The target was hydroxymyristoyl-ACP dehydratase from Gammaproteobacteria.

Target sequence: MPATHSPPRARHCAGAQVPAGHPCLAGHFPGNPVVPAVVLLERVLDALHAWRGPQWRLHRIVAAKFVSALRPDERFDIELTMDGTRLDFRCQSDGRLLAHGSWEVAQ

Starting nanobody binder, numbered sequentially along its chain: QVQLQESGGGLVQAGGSLRLSCAASGITGKISLMAWYRQTPGKQRERIAIISPRRIALYVDSVKGRFTISRDDAKNTMYLQMNSLIPEDTAVYYCNLPVRTRRGVEEFWGRGTQVTVSS

Predicted structure:
Amino acid sequence: MPATHSPPRARHCAGAQVPAGHPCLAGHFPGNPVVPAVVLLERVLDALHAWRGPQWRLHRIVAAKFVSALRPDERFDIELTMDGTRLDFRCQSDGRLLAHGSWEVAQ
Amino acid sequence: QVQLQESGGGLVQAGGSLRLSCAASGITGKISLMAWYRQTPGKQRERIAIISPRRIALYVDSVKGRFTISRDDAKNTMYLQMNSLIPEDTAVYYCNLPVRTRRGVEEFWGRGTQVTVSS
């Protein structure tokens, strides 16, 4: 019988940014613009889609911590680790931790 | 002319549920983020839930697990399902819809709907 087991924990890294002209930035702290947390998480979803395909969707946010603000046009890196339907993410800008957490994802 | 119409507020017993709606009319641009705020007398207006176009939602801790924000972009409407209500949820609830226009993004607010939770 063929052996059946979960694949090893997969990892993916992607660069991202949210441009200053992004529609979701308006009205969010005039004079001190920051990227809203849900928009940061949309970039995490984009990275998942680029890595595993657009059929993967967020089912539930298990944990999300927002440690420091992301600014418009600030480049950052998204590290994804996937084990079955568990997706862990870590977002950093030049070594500064922005956010991290875990999602349950589904096809 | 953009108008927001909130509905679903009222008086409810503790432990009960309400569903708030916010319907937008006169929209000529694209709605991006949608949010619910609430305000108690003498306090600053607090954002309690926000939802992105890709339906990623975040909540303040005081409502997590009890409230659910959702959106129906075909109807330009968002909802707030409020379960397990407690007297501390008594407030005026406001919807907030930023809309992208050629002149930039304009923010629109509803007039508010009163939610009163009796003990």
């Amino acid at each position: 019988m063929p052996a059946t087991h979960s694949p090893p924990r997969a990892r993916h890294c992607a660069g991202a940014q949210v441009p200053a002209g992004h529609p979701c930035l308006a009205g969010h702290f005039p004079g001190n613009p920051v990227v809203p947390a849900v928009v940061l998480l949309e970039r995490v979803l984009d990275a998942l889609h680029a890595w595993r395909g657009p059929q993967w969707r967020l089912h539930r946010i298990v944990a999300a911590k927002f440690v420091s603000a992301l600014r418009p046009d600030e480049r950052f890196d998204i590290e994804l680790t996937m084990d079955g339907t568990r997706l862990d993410f870590r977002c950093q800008s030049d070594g500064r931790l922005l956010a991290h957490g875990s999602w349950e994802v589904a096809q | 002319q953009v108008q927001l119409q909130e509905s679903g507020g009222g008086l409810v017993q503790a432990g009960g549920s309400l569903r708030l709606s916010c319907a937008a009319s006169g929209i000529t641009g694209k709605i991006s983020l949608m949010a619910w705020y609430r305000q108690t007398p003498g306090k600053q207006r607090e954002r309690i839930a926000i939802i992105s176009p890709r339906r990623i939602a975040l909540y303040v801790d005081s409502v997590k697990g009890r409230f659910t924000i959702s959106r129906d972009d075909a109807k330009n409407t968002m909802y707030l399902q409020m379960n397990s209500l407690i007297p501390e949820d008594t407030a005026v609830y406001y919807c907030n819809l930023p809309v992208r226009t050629r002149r930039g993004v304009e923010e629109f607010w509803g007039r508010g709907t009163q939610v009163t939770v009796s003990s």

All structures were predicted, and all changes in binding were computed from those structures rather than measured.

The first candidate combined S52D and R54P in the binder's CDR2 and ranked far lower than the starting design, which remained the baseline. S52 had hydrogen-bonded to target E42, while R54 had formed a salt bridge with target D46 and hydrogen bonds to E42 and H49. The candidate could not be placed reliably. Aspartate may have repelled E42, and proline lacks both arginine's charge and a backbone NH, so either swap could have been responsible.

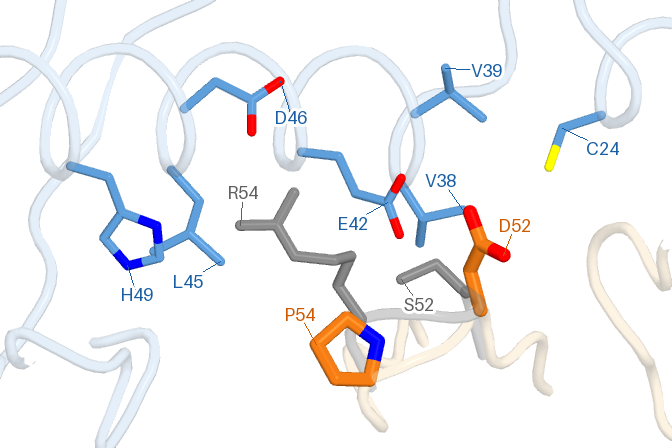
S52D and R54P laid onto the baseline pose near target E42, D46 and H49, with old side chains gray, new ones orange and target residues blue. Each close-up shows one of several predicted models, with close polar atoms joined by dashes; the text counts only contacts that most of the models share.

I56Y, also in CDR2, was predicted to impair binding severely. The isoleucine had rested against target V38, L41, E42 and L58, a mostly hydrophobic surface. With tyrosine there was no dependable pose, suggesting that the long aromatic side chain did not fit where a compact aliphatic one had.

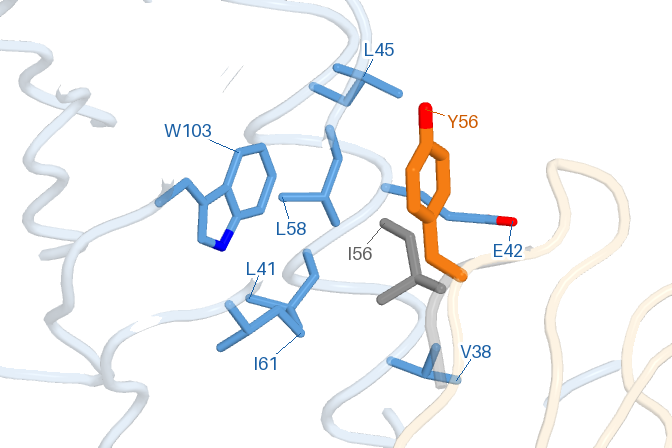
I56Y beside target V38, L41, E42, L45 and L58.

With V105T and E106K in CDR3, the modelled interface improved, and this candidate became the baseline. T105 lay against target A26 just as valine had, and neither residue at binder position 106 held a lasting contact. The swaps added a hydroxyl and reversed a charge, but the contacts did not explain the gain.

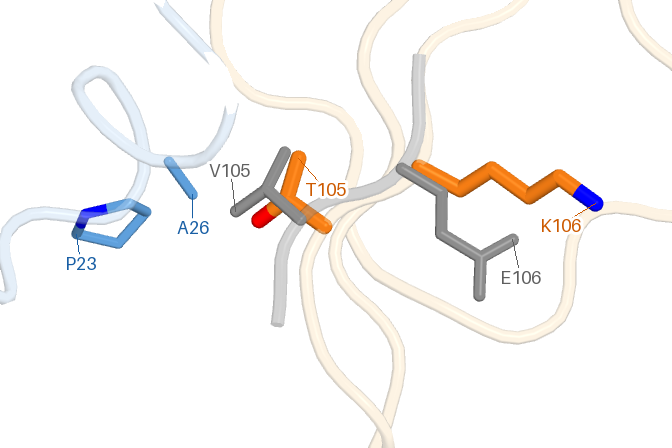
V105T and E106K with target P23 and A26.

A candidate carrying S52Y, R54K and I56H in CDR2 and R100S in CDR3 ranked far lower. In the baseline, S52 and R54 had made polar bonds to target E42, D46 and H49, I56 had covered the neighboring target leucines, and R100 had touched target P23. No convincing pose emerged. Crowding at 52, a shorter reach at 54 or added polarity at 56 could each have contributed, as could the lost arginine at 100.

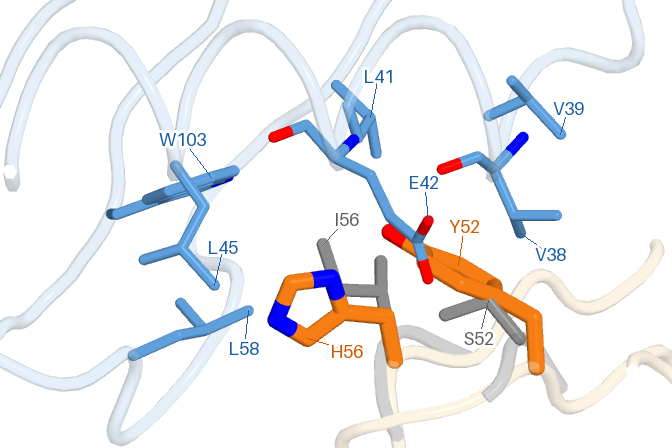
S52Y and I56H overlaid on the baseline pose, near target V38, L41, E42 and L45.

The swaps S32G, S52Y, R100L and T105V, spread over all three CDRs, made the modelled interface deteriorate sharply. The binder took up a different pose. G32 lost serine's contact with target C24, and Y52 hydrogen-bonded to target D46 in place of E42. Binder position 100 moved from target P23 to V38, L41 and E42, and position 105 from target A26 to L58. CDR3 thus occupied the surface previously held by CDR2, apparently as a poor substitute.

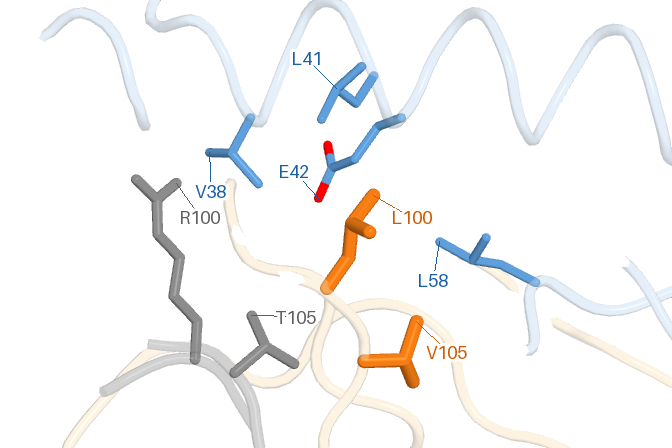
R100L and T105V by target V38, L41, E42 and L58, with the old binder laid onto the new pose.

K30R, I31F and S32F in CDR1, together with E107D in CDR3, were predicted to improve binding and were all carried forward. F31 settled against target P23, whereas isoleucine had made no stable contact. F32 only grazed target C24, which serine had packed against, and binder I50 loosened from target V38. Binder positions 30 and 107 still had no steady partner. Aromatic rings often stack well on proline, making F31 a plausible source of the gain, although it was not tested alone.

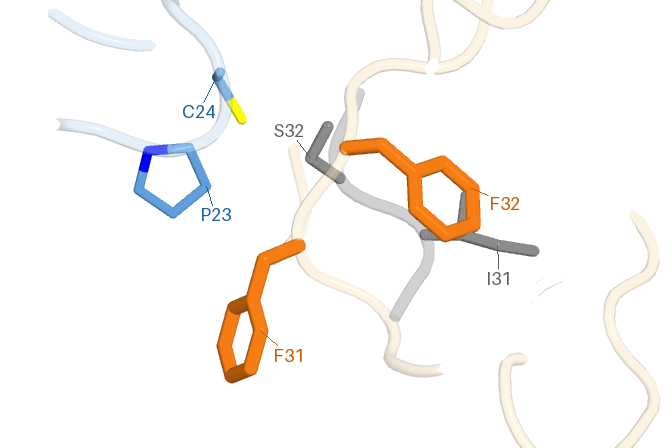
S32F and I31F next to target P23 and C24.

Combining G29L, P98E, T105V and K106E gave a candidate that ranked far below the new baseline. There, T105 had hydrogen-bonded to the backbone of target G27. Valine lay along target A26, G27 and H28 but had no hydroxyl to make that bond. E98 gained a contact with target H28, binder R100 lost one with target A26, and binder positions 29 and 106 stayed unengaged. The added packing may not have made up for the lost bond, though no single swap could be blamed.

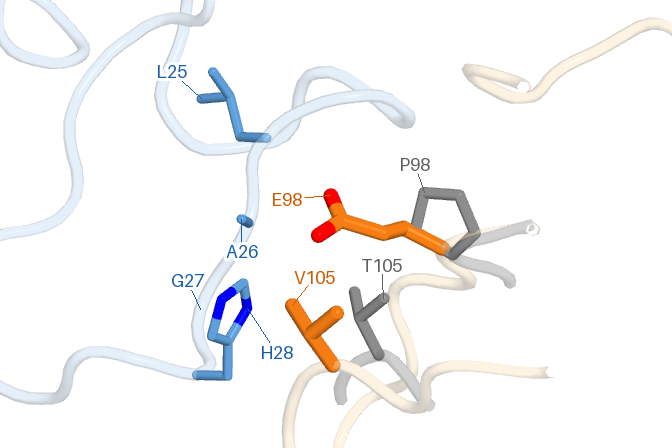
T105V and P98E alongside target L25, A26, G27 and H28.

With F32W, I50Y, P53F and L58S, the modelled interface deteriorated. Binder P53 had sat on target C24, and binder L58 on target A37, V38, L41 and F66. The nanobody now adopted another pose, with W32 against target H49, A50 and P54, Y50 hydrogen-bonded to target H12, and S58 bonded to the backbone of target C13. F53 had no lasting partner. Removing the leucine may have released CDR2 from its hydrophobic site.

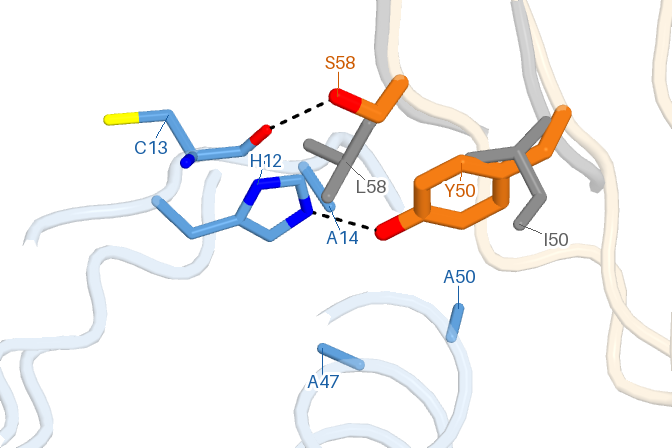
L58S and I50Y near target H12, C13, A14 and A50, with the old binder superimposed on the new pose.

On its own, R54G in CDR2 was predicted to impair binding greatly. Glycine kept the backbone hydrogen bond to target E42 but gave up the arginine's packing against that residue and its salt bridge with target D46. This pointed to the side chain itself as important, probably because a long, positively charged group suited this acidic face of the target helix.

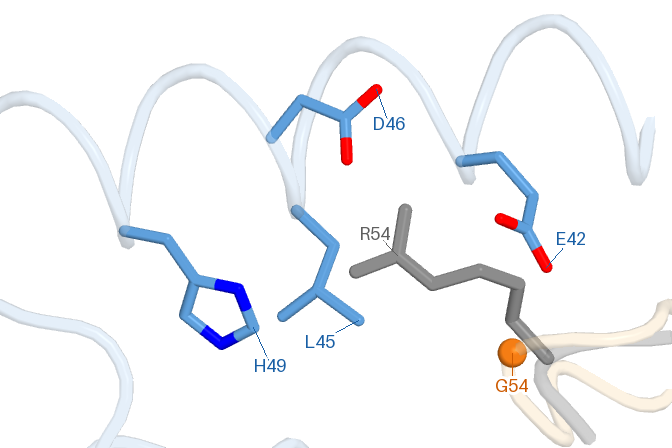
R54G facing target E42, L45, D46 and H49.

The single binder swap L58S ranked far lower. This CDR2 leucine had covered the hydrophobic patch formed by target A37, V38, L41 and F66, and without it no trustworthy pose was found. A small, polar serine would bury little of that surface, so the leucine appeared to act as an anchor.

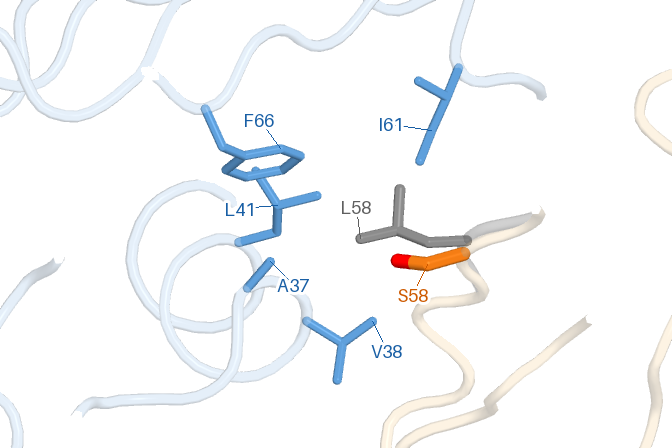
Binder L58S placed on the baseline pose, beside target A37, V38, L41 and F66.

G104A in CDR3 left the ranking essentially unchanged and was not kept. Neither glycine nor alanine engaged the target steadily, although neighboring binder T105 picked up a contact with target A26. The loop seemed to have room for a methyl group without benefiting from it.

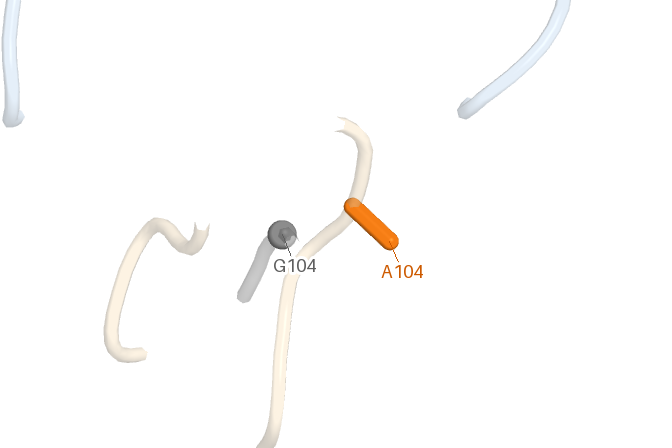
G104A, with no target residue near enough to be drawn.

When I50V, P53K, I56Y and T105L were made together, the modelled interface deteriorated badly. I50 had only brushed target V38, but P53 had touched target C24, I56 had nestled among target V38, L41, E42 and L45, and T105 had bonded to target G27. The new pose was too uncertain to read contacts from. I56Y had been very damaging alone in the starting design and may have been enough here too.

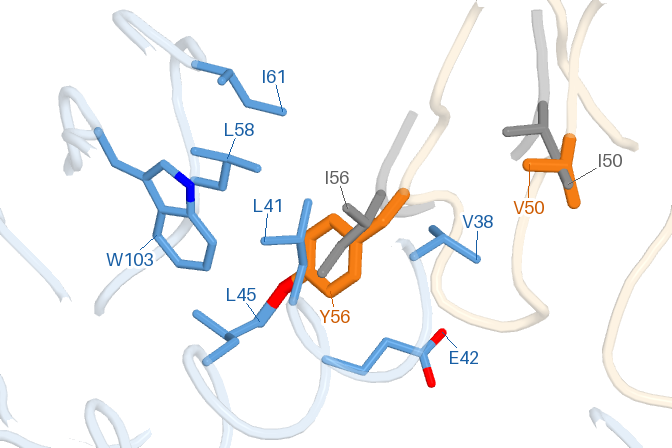
I56Y and I50V with target V38, L41, E42 and L45.

R55G in CDR2 was predicted to make no appreciable difference to binding, so the baseline stood. Neither residue had a persistent target contact, and elsewhere binder T105 again gained one with target A26. The contrast with R54G suggested that the value of arginine in this loop lay in reaching a particular partner, more than in adding positive charge.

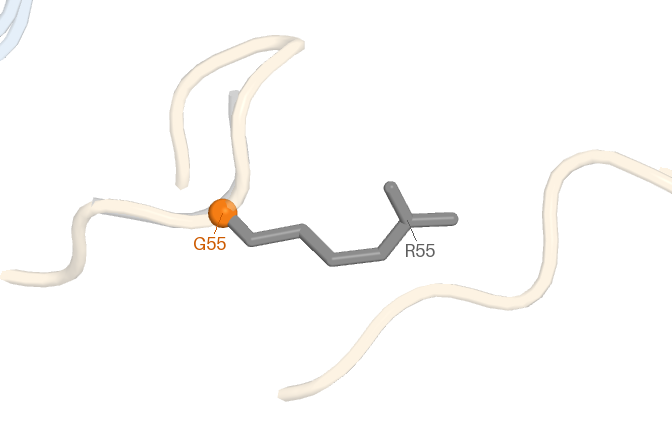
R55G, with no target residue within drawing range.

The P53E candidate ranked lower. Proline had packed against target C24, whereas glutamate only skimmed target E42. In CDR1, F32 replaced F31 against target P23, and binder T105 gained target A26. Bringing a negative charge near E42 may have been unfavorable, and the proline's rigid ring may also have helped hold CDR2 in shape.

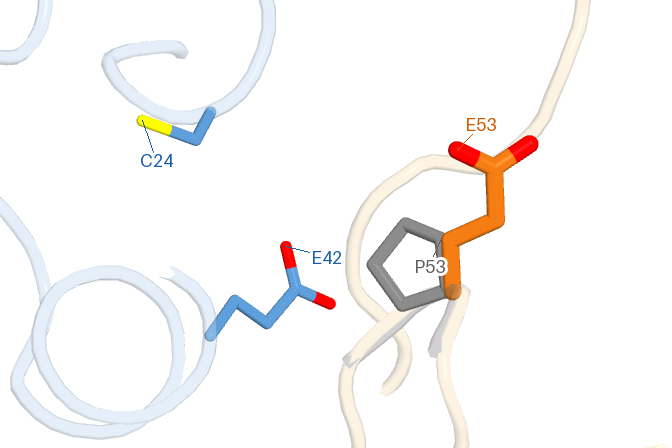
P53E with target C24 and E42.

S52L alone caused the modelled interface to deteriorate severely. This CDR2 serine had been tucked against target V38 and E42, with a hydrogen bond to the glutamate, and the leucine version could not be positioned with any certainty. Leucine is bulkier and has no hydroxyl, so the site probably called for a small hydrogen-bond donor, which would also fit the losses in candidates carrying aspartate or tyrosine there.

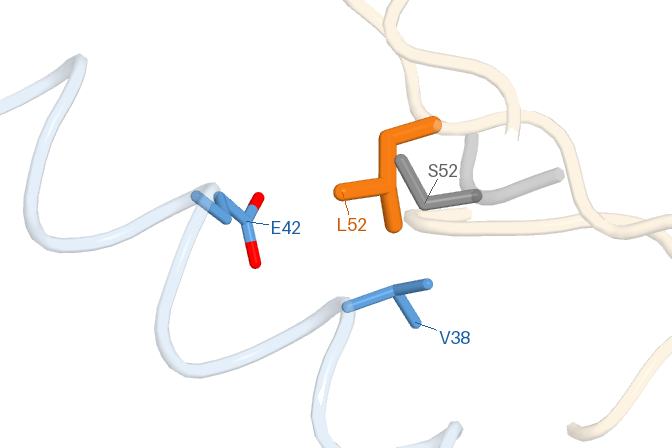
S52L beside target V38 and E42.

R30K, F31I, P53A and T105V were together predicted to impair binding. I31 lost the ring's contact with target P23, which F32 and V105 now touched, and V105 lacked the hydrogen bond to target G27. A53 traded packing on target C24 for a backbone hydrogen bond to E42. Binder I50 replaced I56 against target V38, and binder R100 left target A26. The result fitted a role for F31, P53 and a polar residue at 105, without separating them.

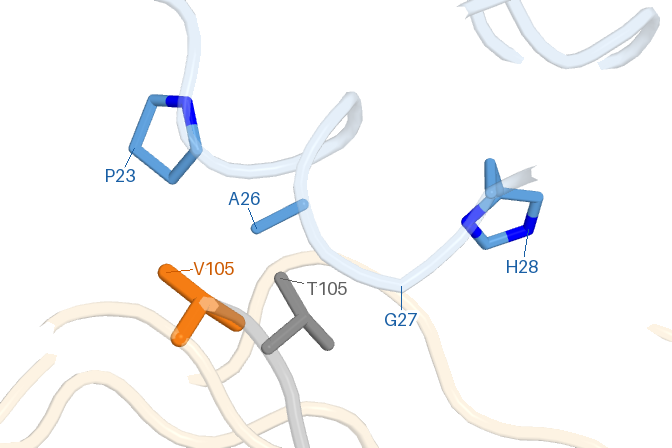
T105V near target P23, A26, G27 and H28.

Pairing S52Y with L58V in CDR2 sent the candidate far down the ranking. S52 had fitted against target V38 while hydrogen-bonding to E42, and binder L58 had reached the patch around target F66. No reliable pose was obtained. Tyrosine was plausibly too large for the first site, and valine may have been too short for the second.

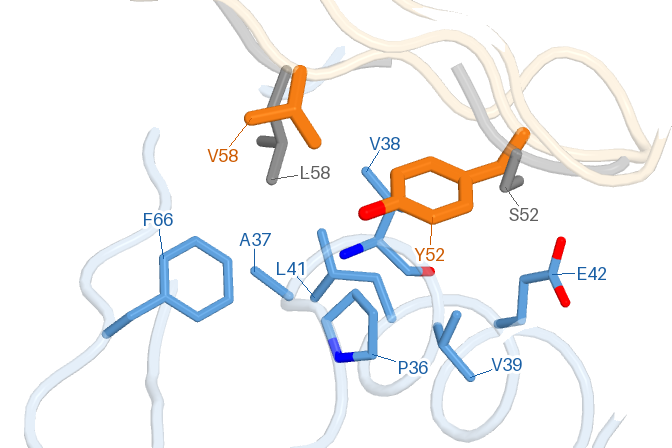
L58V and S52Y laid onto the baseline pose, by target A37, V38, L41, E42 and F66.

With F32I in CDR1 and L58I in CDR2, the modelled interface deteriorated. I32 made the same glancing contact with target C24, and I58 still met target A37, V38, L41 and F66. Binder I50 and T105 even gained packing against target V38 and A26, respectively, so the contacts did not account for the decline. Isoleucine's different branching may have fitted the patch less well, or the ring at 32 may have supported CDR1.

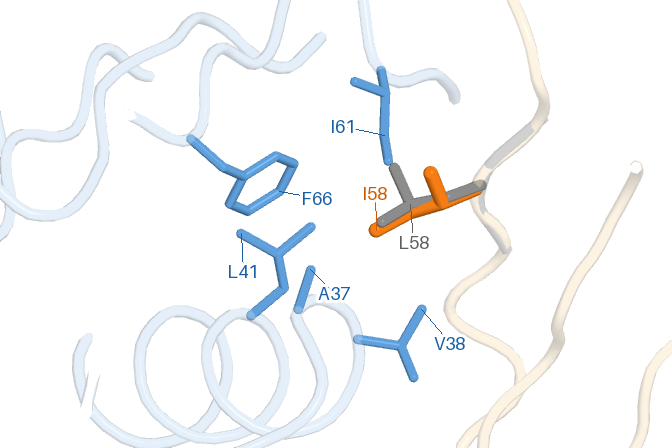
Binder L58I against target A37, V38, L41 and F66.

T105D in CDR3 ranked higher and became the baseline. Aspartate kept a hydrogen bond to the backbone of target G27 and packed against A26. Elsewhere, binder L33 gained contact with target V39, binder P98 reached target A26, and binder R100 formed a hydrogen bond to the backbone of target H22. A carboxylate is a good acceptor for a backbone NH, and it may have seated CDR3 more closely along this target loop.

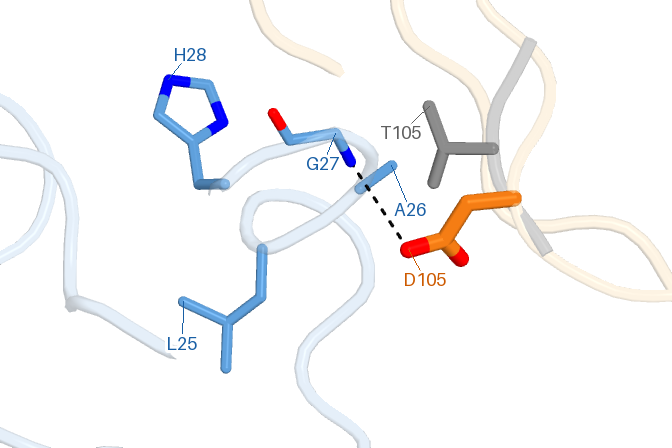
T105D alongside target L25, A26, G27 and H28.

That candidate was the best overall. It carried K30R, I31F, S32F, V105D, E106K and E107D relative to the starting design, ranked far higher than that design, and had a confidently predicted interface.

Final binder sequence: QVQLQESGGGLVQAGGSLRLSCAASGITGRFFLMAWYRQTPGKQRERIAIISPRRIALYVDSVKGRFTISRDDAKNTMYLQMNSLIPEDTAVYYCNLPVRTRRGDKDFWGRGTQVTVSS

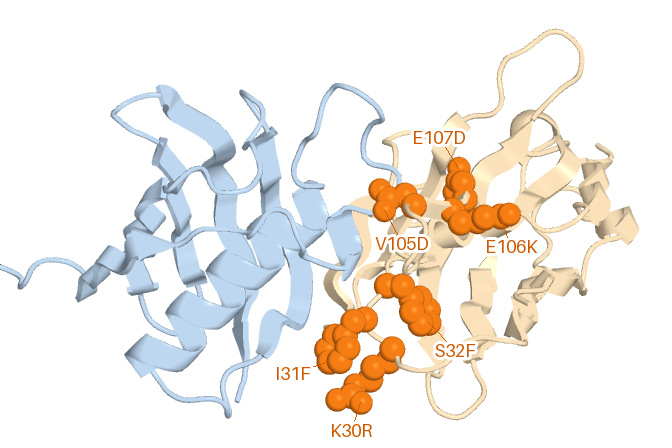
The whole final complex, with the target pale blue, the binder pale orange and the side chains that differ from the start as orange spheres.

Against this target, the predictions favored a binder anchored through CDR2 on the helix bearing target V38, L41, E42 and D46. They preferred a small hydrogen-bond donor, serine, at binder position 52 for target E42, and arginine at 54 to reach target D46. Binder I56 and L58 supplied the aliphatic side chains for the hydrophobic surface around target V38, L41 and F66, while binder P53 and L33 covered target C24. The gains came from CDR1 and CDR3, which met the target between A20 and G27. The clearest was a short hydrogen-bond acceptor, aspartate, at binder position 105 for the backbone of target G27. An aromatic ring at binder position 31 against target P23 and an arginine at 100 bonding to the target backbone also appeared useful, though neither was tested alone. Binder positions 55 and 104 tolerated the swaps tried. The predictions disfavored bulk at 52, glutamate at 53, loss of the arginine at 54, tyrosine at 56 and a small polar residue at 58.